Side-chain changes in a minibinder against a YdbS-like PH domain

The site on this YdbS-like PH domain-containing protein from Actinomycetota combined exposed nonpolar side chains with charged groups and open loop backbone. A binder had to cover the former while leaving the latter with hydrogen-bond partners or access to water. All structures and binding changes described here were computational predictions, not experimental observations.

Target sequence: MEHNRPLAQGAGTNVVVNVYPDRVELVSGWQGQNVVAVGLRQVVDATVRGVINATLIIETNDGRRMDVERMALPDARQVKEAIERQKKTAGLYE

Starting 71-residue binder: SDFLEGVEVVDEDVEEAREVLRERRRVAAFIARNGPDSPASRRFMARNPFYIIYLVRSRRTALQVLARRAQ

This is the structural model for those sequences.
């Protein structure tokens, strides 16, 4: 990756989701000081629920579930699709 | 583009779509009354950045939901 810009980004209630080639970061806190990172190999599922008030749900192989609520549907889908695309790429080049 | 391809729209979605459009109108009226560069407008936008992003980016989906349910 030639840049540190995320491949996809979406904002929900008090959190920003960033997708990178190898990981997903959830950035929260009033100054963005809290970062939770999940390797893409750990993500077992990424789903979008809702139409207007969309929720992105990320589940991991160690049993964590992370919900990003109140996303615009296009943003939630863009993030989900980026996660799925990068998981497929990572699986091919382990 | 059509964000609703393959999506089942239920009554709750219609109510949420109406709320998005009402809230966009309310925020726009507030900004217009105070001016976008006023302290009140700047404070509102600083306190509500994710809500404003949500309202901005949900408009087309909301319009599509309402268009699908129009009689």
């Amino acid at each position: 990756m030639e840049h540190n810009r995320p491949l996809a980004q979406g904002a929900g209630t008090n959190v920003v989701v960033n997708v990178y080639p190898d990981r997903v970061e959830l950035v929260s806190g009033w100054q963005g000081q809290n970062v939770v990172a999940v390797g893409l190999r750990q993500v077992v599922d990424a789903t979008v629920r809702g139409v207007i008030n969309a929720t992105l749900i990320i589940e991991t192989n160690d049993g964590r579930r992370m919900d990003v609520e109140r996303m615009a549907l296009p943003d939630a889908r863009q993030v989900k699709e980026a996660i799925e695309r990068q998981k497929k790429t990572a699986g091919l080049y382990e | 583009s059509d964000f609703l391809e393959g999506v089942e729209v239920v009554d709750e979605d219609v109510e949420e779509a109406r709320e998005v459009l009402r809230e966009r109108r309310r925020v726009a009226a507030f900004i217009a009354r105070n001016g976008p560069d006023s302290p009140a407008s700047r404070r509102f936008m600083a306190r509500n950045p994710f809500y404003i992003i949500y309202l901005v980016r949900s408009r087309r989906t909301a319009l599509q939901v309402l268009a699908r349910r129009a009689q």

Each variant was made from, and compared with, the best design up to that point, called the working design.

For the Y54F variant, predicted affinity improved. Binder Y54, in helix 2, had rested against target I52, N53, R70 and M71. Phenylalanine kept those contacts and added A72, suggesting that this partly nonpolar patch suited a ring with no hydroxyl to bury. The change was carried forward.

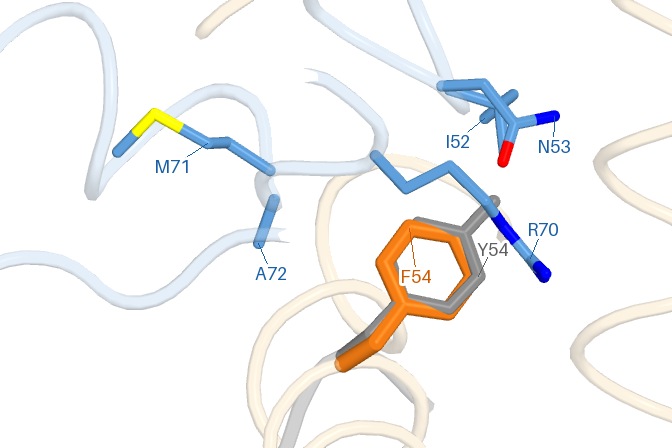
Y54F beside target I52, N53, R70, M71 and A72, with the old side chain gray, the new one orange and target residues blue. These views use one predicted model apiece and draw its polar contacts as dashes; the discussion ignores those that don't recur across predictions.

The F54Y/S58R pair left predicted affinity far below that of the working design. The restored tyrosine hydrogen-bonded to target N53 but lost the ring's packing. In the same helix, S58 had only grazed target I52 and A72, whereas arginine lay against I52 and bonded to N53 and the backbone of I52 and R70. Binder E16 lost its bond to N53, and binder F50 left target A11 and N14. The new bonds apparently did not repay these losses, although the two changes could not be separated here.

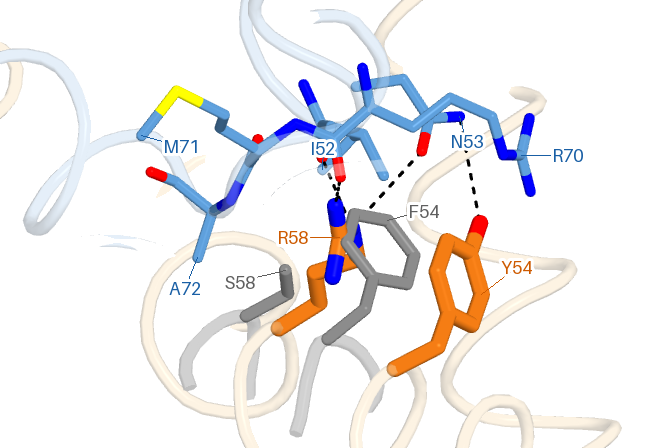
F54Y/S58R with target I52, N53, R70, M71 and A72.

Relative to the working design, F3L/E16R made the modelled interaction neither stronger nor weaker. In the binder's N-terminal loop, leucine reproduced the contact of F3 with target P74 and its backbone hydrogen bond to R77. In helix 1, R16 still touched target I52 but exchanged the glutamate's bond to N53 for one to the I52 backbone. Binder T61 gained contact with I52 as F54 lost it. The pair was not kept.

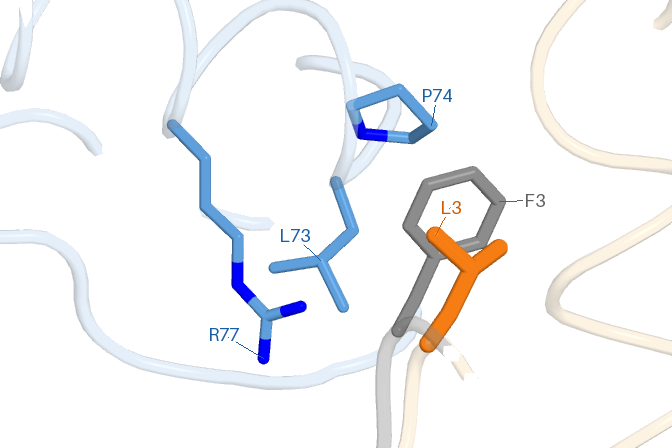
F3L near target L73, P74 and R77.

For R57N, computed affinity held steady. Binder R57, in helix 2, had formed a salt bridge with target D75, and asparagine instead hydrogen-bonded to that residue and lay against it, while binder F50 lost contact with target A11. A neutral donor seemed to serve the carboxylate about as well as a charged one. The working design retained arginine.

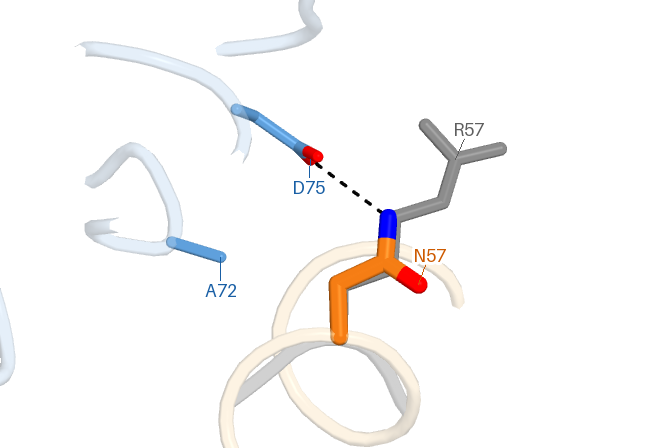
R57N with target A72 and D75.

With A62R, predicted affinity fell sharply. The small helix 2 alanine had made only glancing contact with target I52, and arginine pressed against it. Binder V20 and V65 also reached I52, and binder E23 formed a salt bridge with target R70. These gains did not explain the decline, but a long, charged side chain may have been costly to fit beside the isoleucine.

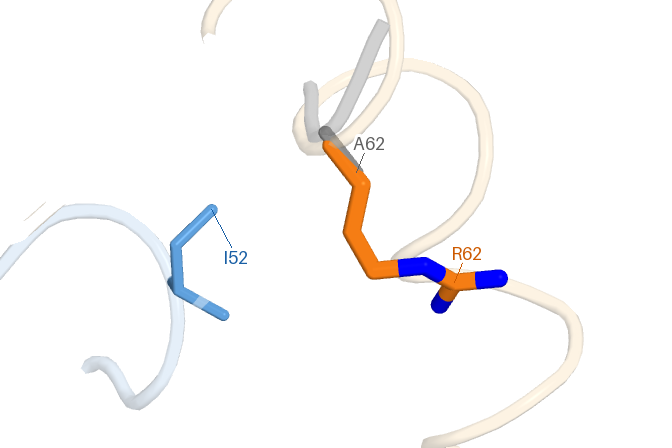
A62R next to target I52.

Compared with the working design, P49R/R57N strengthened the modelled interaction. N57 again replaced the salt bridge to target D75 with a hydrogen bond, and binder F50 again left target A11. Neither proline nor arginine at position 49, in helix 2, touched the target consistently. Because R57N alone had made no difference, the gain pointed to P49R, by itself or in combination, for reasons the contacts did not reveal. Both changes were carried forward.

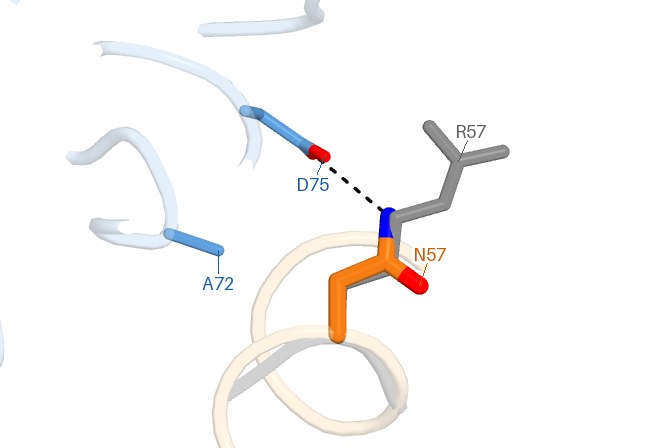
R57N beside target A72 and D75.

For the V20W variant, predicted affinity declined. The helix 1 valine had brushed target I52, but tryptophan found no stable contact with the target. Binder E16, T61 and V65 gained contacts with target N53, V51 and I52, respectively, so the large ring may have disturbed the neighboring helices without contributing any packing of its own.

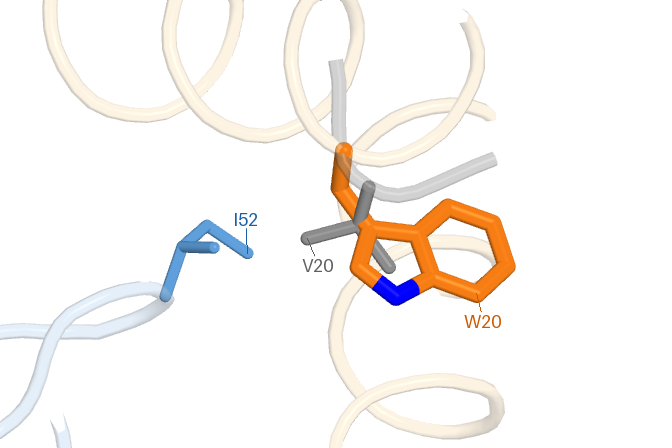
V20W near target I52.

The A17Y/S58W pair greatly diminished computed affinity. Binder A17 in helix 1 had packed against target I52, and S58 in helix 2 had lain at the edge of I52 and A72. The variant could not be placed reliably on the target, so its contacts were unknown. Two large rings in place of small side chains plausibly crowded I52, but neither could be blamed individually.

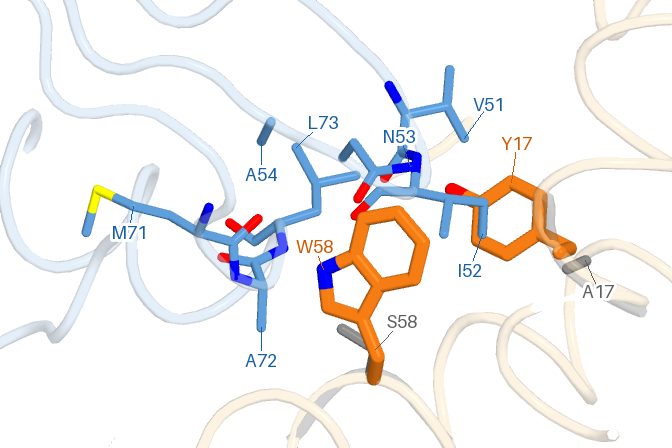
A17Y/S58W laid onto the earlier design's pose, with target V51, I52, N53, A54, M71, A72 and L73.

Relative to the working design, F50N made the predicted interaction stronger. The phenylalanine, in helix 2, had lain across target N14, V15 and V16. Asparagine gave up those contacts, settled against target A11 and hydrogen-bonded to the backbone of G12. Exposed backbone in this loop probably suited a compact amide better than an aromatic ring. F50N joined the working design.

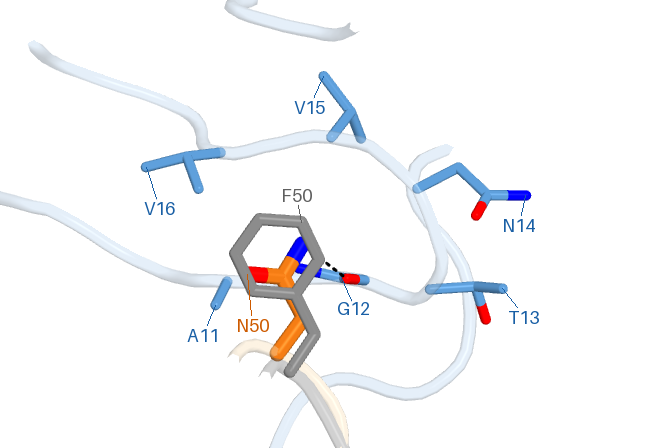
F50N with target A11, G12, T13, N14, V15 and V16.

For F3E, modelled affinity was essentially unchanged. Glutamate lost the loop residue's packing on target P74 but preserved the backbone hydrogen bond to R77, which did not require a particular side chain. Binder T61 gained contact with target I52. The ring appeared dispensable, but with no gain the change was set aside.

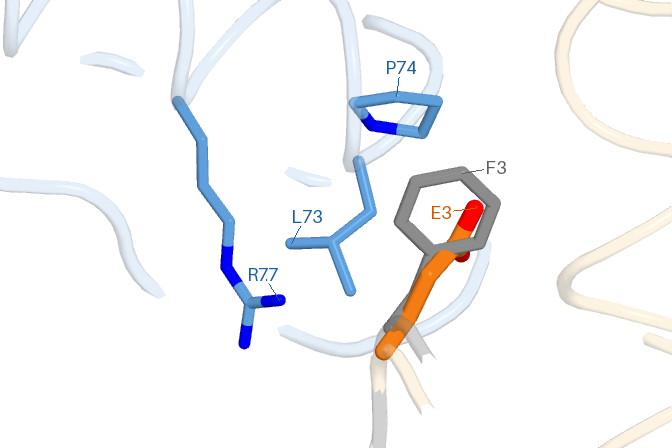
F3E near target L73, P74 and R77.

The Y51W variant retained the predicted affinity of the working design. Binder Y51, in helix 2, had packed against target R70, whereas tryptophan only skimmed it. Loosening this contact seemed to cost little, and tyrosine stayed.

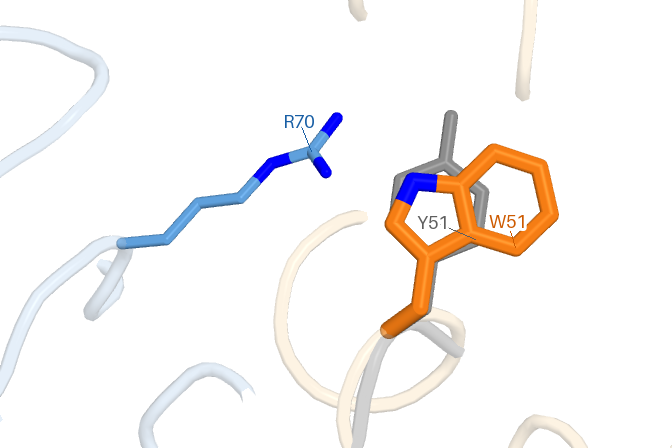
Y51W beside target R70.

Against the working design, Y51Q made the computed interaction neither stronger nor weaker. Glutamine lost the tyrosine's contact with target R70 and made no lasting replacement, while binder E23 formed a salt bridge with that arginine. Either the bridge compensated or the ring had contributed little. The change was not adopted.

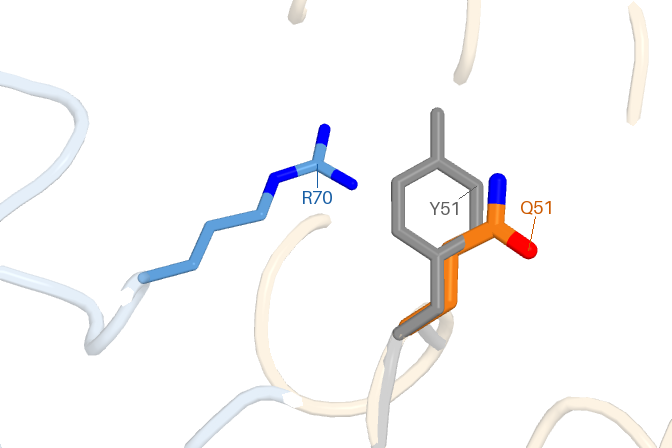
Y51Q with target R70.

For E8R, predicted affinity stayed level. Both glutamate and arginine at this binder loop position made only marginal contact with target V51. The charge reversal was probably too peripheral to matter, and E8 remained.

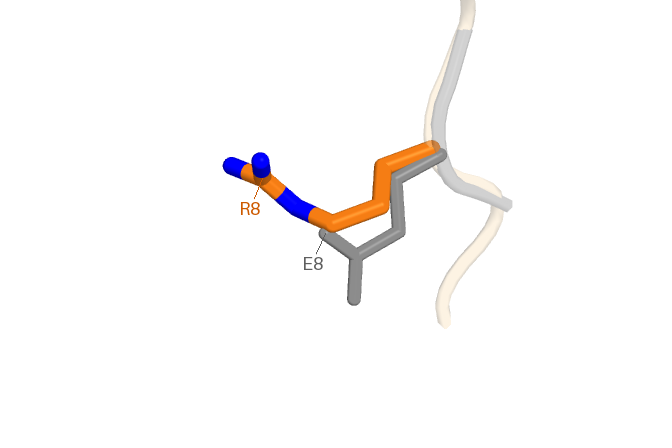
E8R, with no target residue close enough to be drawn.

F3L, now on its own, preserved the working design's computed affinity. Leucine matched phenylalanine in touching target P74 and bonding through its backbone to R77, and binder T61 gained contacts with target V51 and I52. This was consistent with a tolerant loop position, and F3 was left in place.

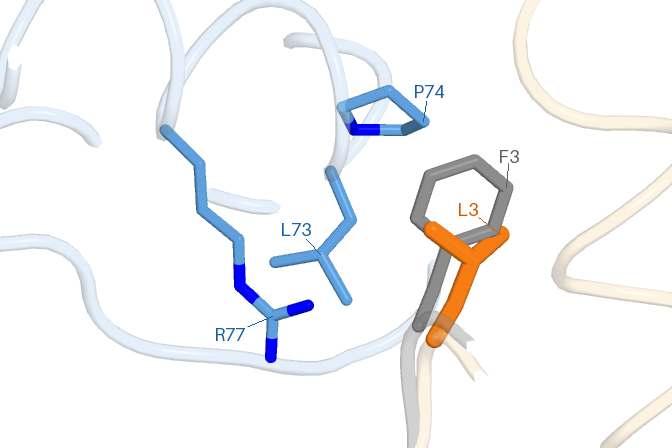
F3L beside target L73, P74 and R77.

Relative to the working design, N57V weakened the modelled interaction. Valine packed against target A72, P74 and D75 but could not supply the asparagine's hydrogen bond to D75. Since arginine and asparagine had both engaged that carboxylate, the decline likely reflected covering it without offering a polar partner.

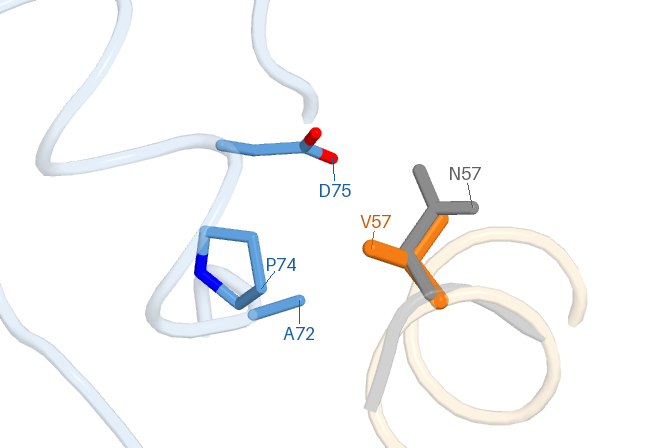
N57V with target A72, P74 and D75.

For S58R alone, predicted affinity dropped steeply. Where serine had scarcely reached target I52 and A72, arginine again pressed on I52 and bonded to N53 and the backbone of I52 and R70. Binder E5 gained a backbone bond to target R77, and T61 reached target V51. However, binder E16 lost its bond to N53, and N50 lost both A11 and G12 on the target. The arginine seemed to make room at the expense of established contacts, which may also have accounted for much of the F54Y/S58R result.

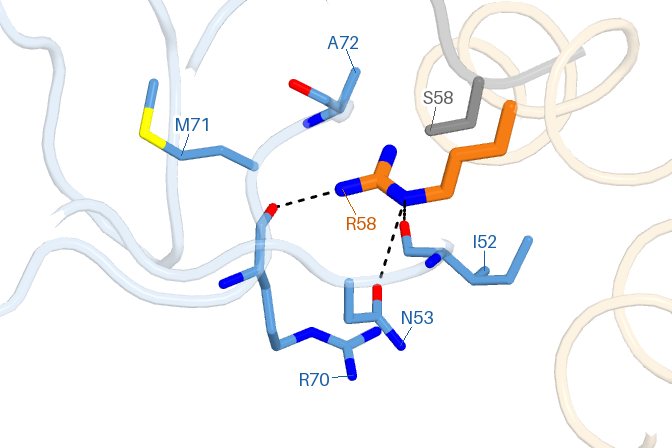
S58R among target I52, N53, R70, M71 and A72.

Y51D left predicted affinity about where it had been. Aspartate replaced the tyrosine's packing on target R70 with a salt bridge. The ion pair may have only offset the cost of stripping water from both charges, and the change was not kept.

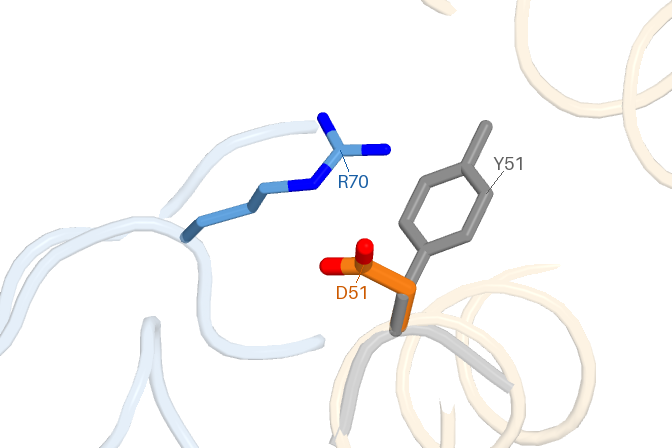
Y51D next to target R70.

Compared with the working design, E16L made the computed interaction weaker. The helix 1 glutamate had touched target I52 and N53 and hydrogen-bonded to N53. Leucine kept only I52, with which binder F54 lost contact. The earlier, tolerated F3L/E16R pair had also lost that F54 contact but still bonded to the target loop, so the missing hydrogen bond was the likelier cause.

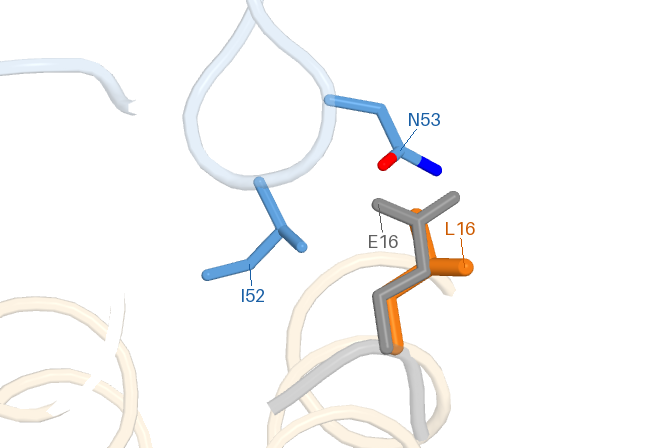
E16L with target I52 and N53.

The best design overall carried P49R/F50N/Y54F/R57N. Its interface was modelled with confidence, and its predicted affinity was far higher than that of the starting binder.

Final sequence: SDFLEGVEVVDEDVEEAREVLRERRRVAAFIARNGPDSPASRRFMARNRNYIIFLVNSRRTALQVLARRAQ

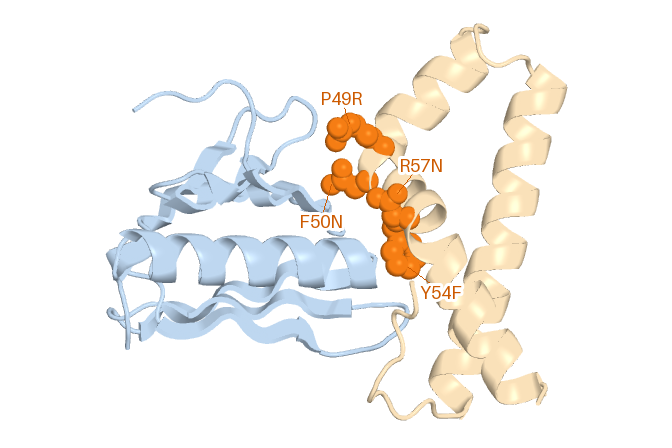
The final complex, with the target pale blue, the binder pale orange and side chains that differ from the start shown as orange spheres.

The predictions favored a binder that placed phenylalanine at position 54 against target I52, N53 and R70 to A72, with polar partners around it. These were asparagine at 50 for the G12 backbone, a hydrogen-bonding side chain at 16 for the I52–N53 loop, and asparagine or arginine at 57 for D75. Binder D13, A17, I53 and T61 completed the packing on target V51, I52, A11 and L73, respectively. Arginine at 49 was part of the favored combination despite making no steady contact, while positions 3, 8 and 51 accepted varied chemistry. The predictions disfavored nonpolar replacements at 16 and 57, and bulky side chains near target I52, at 20, 58, 62 and possibly 17, even when these added contacts.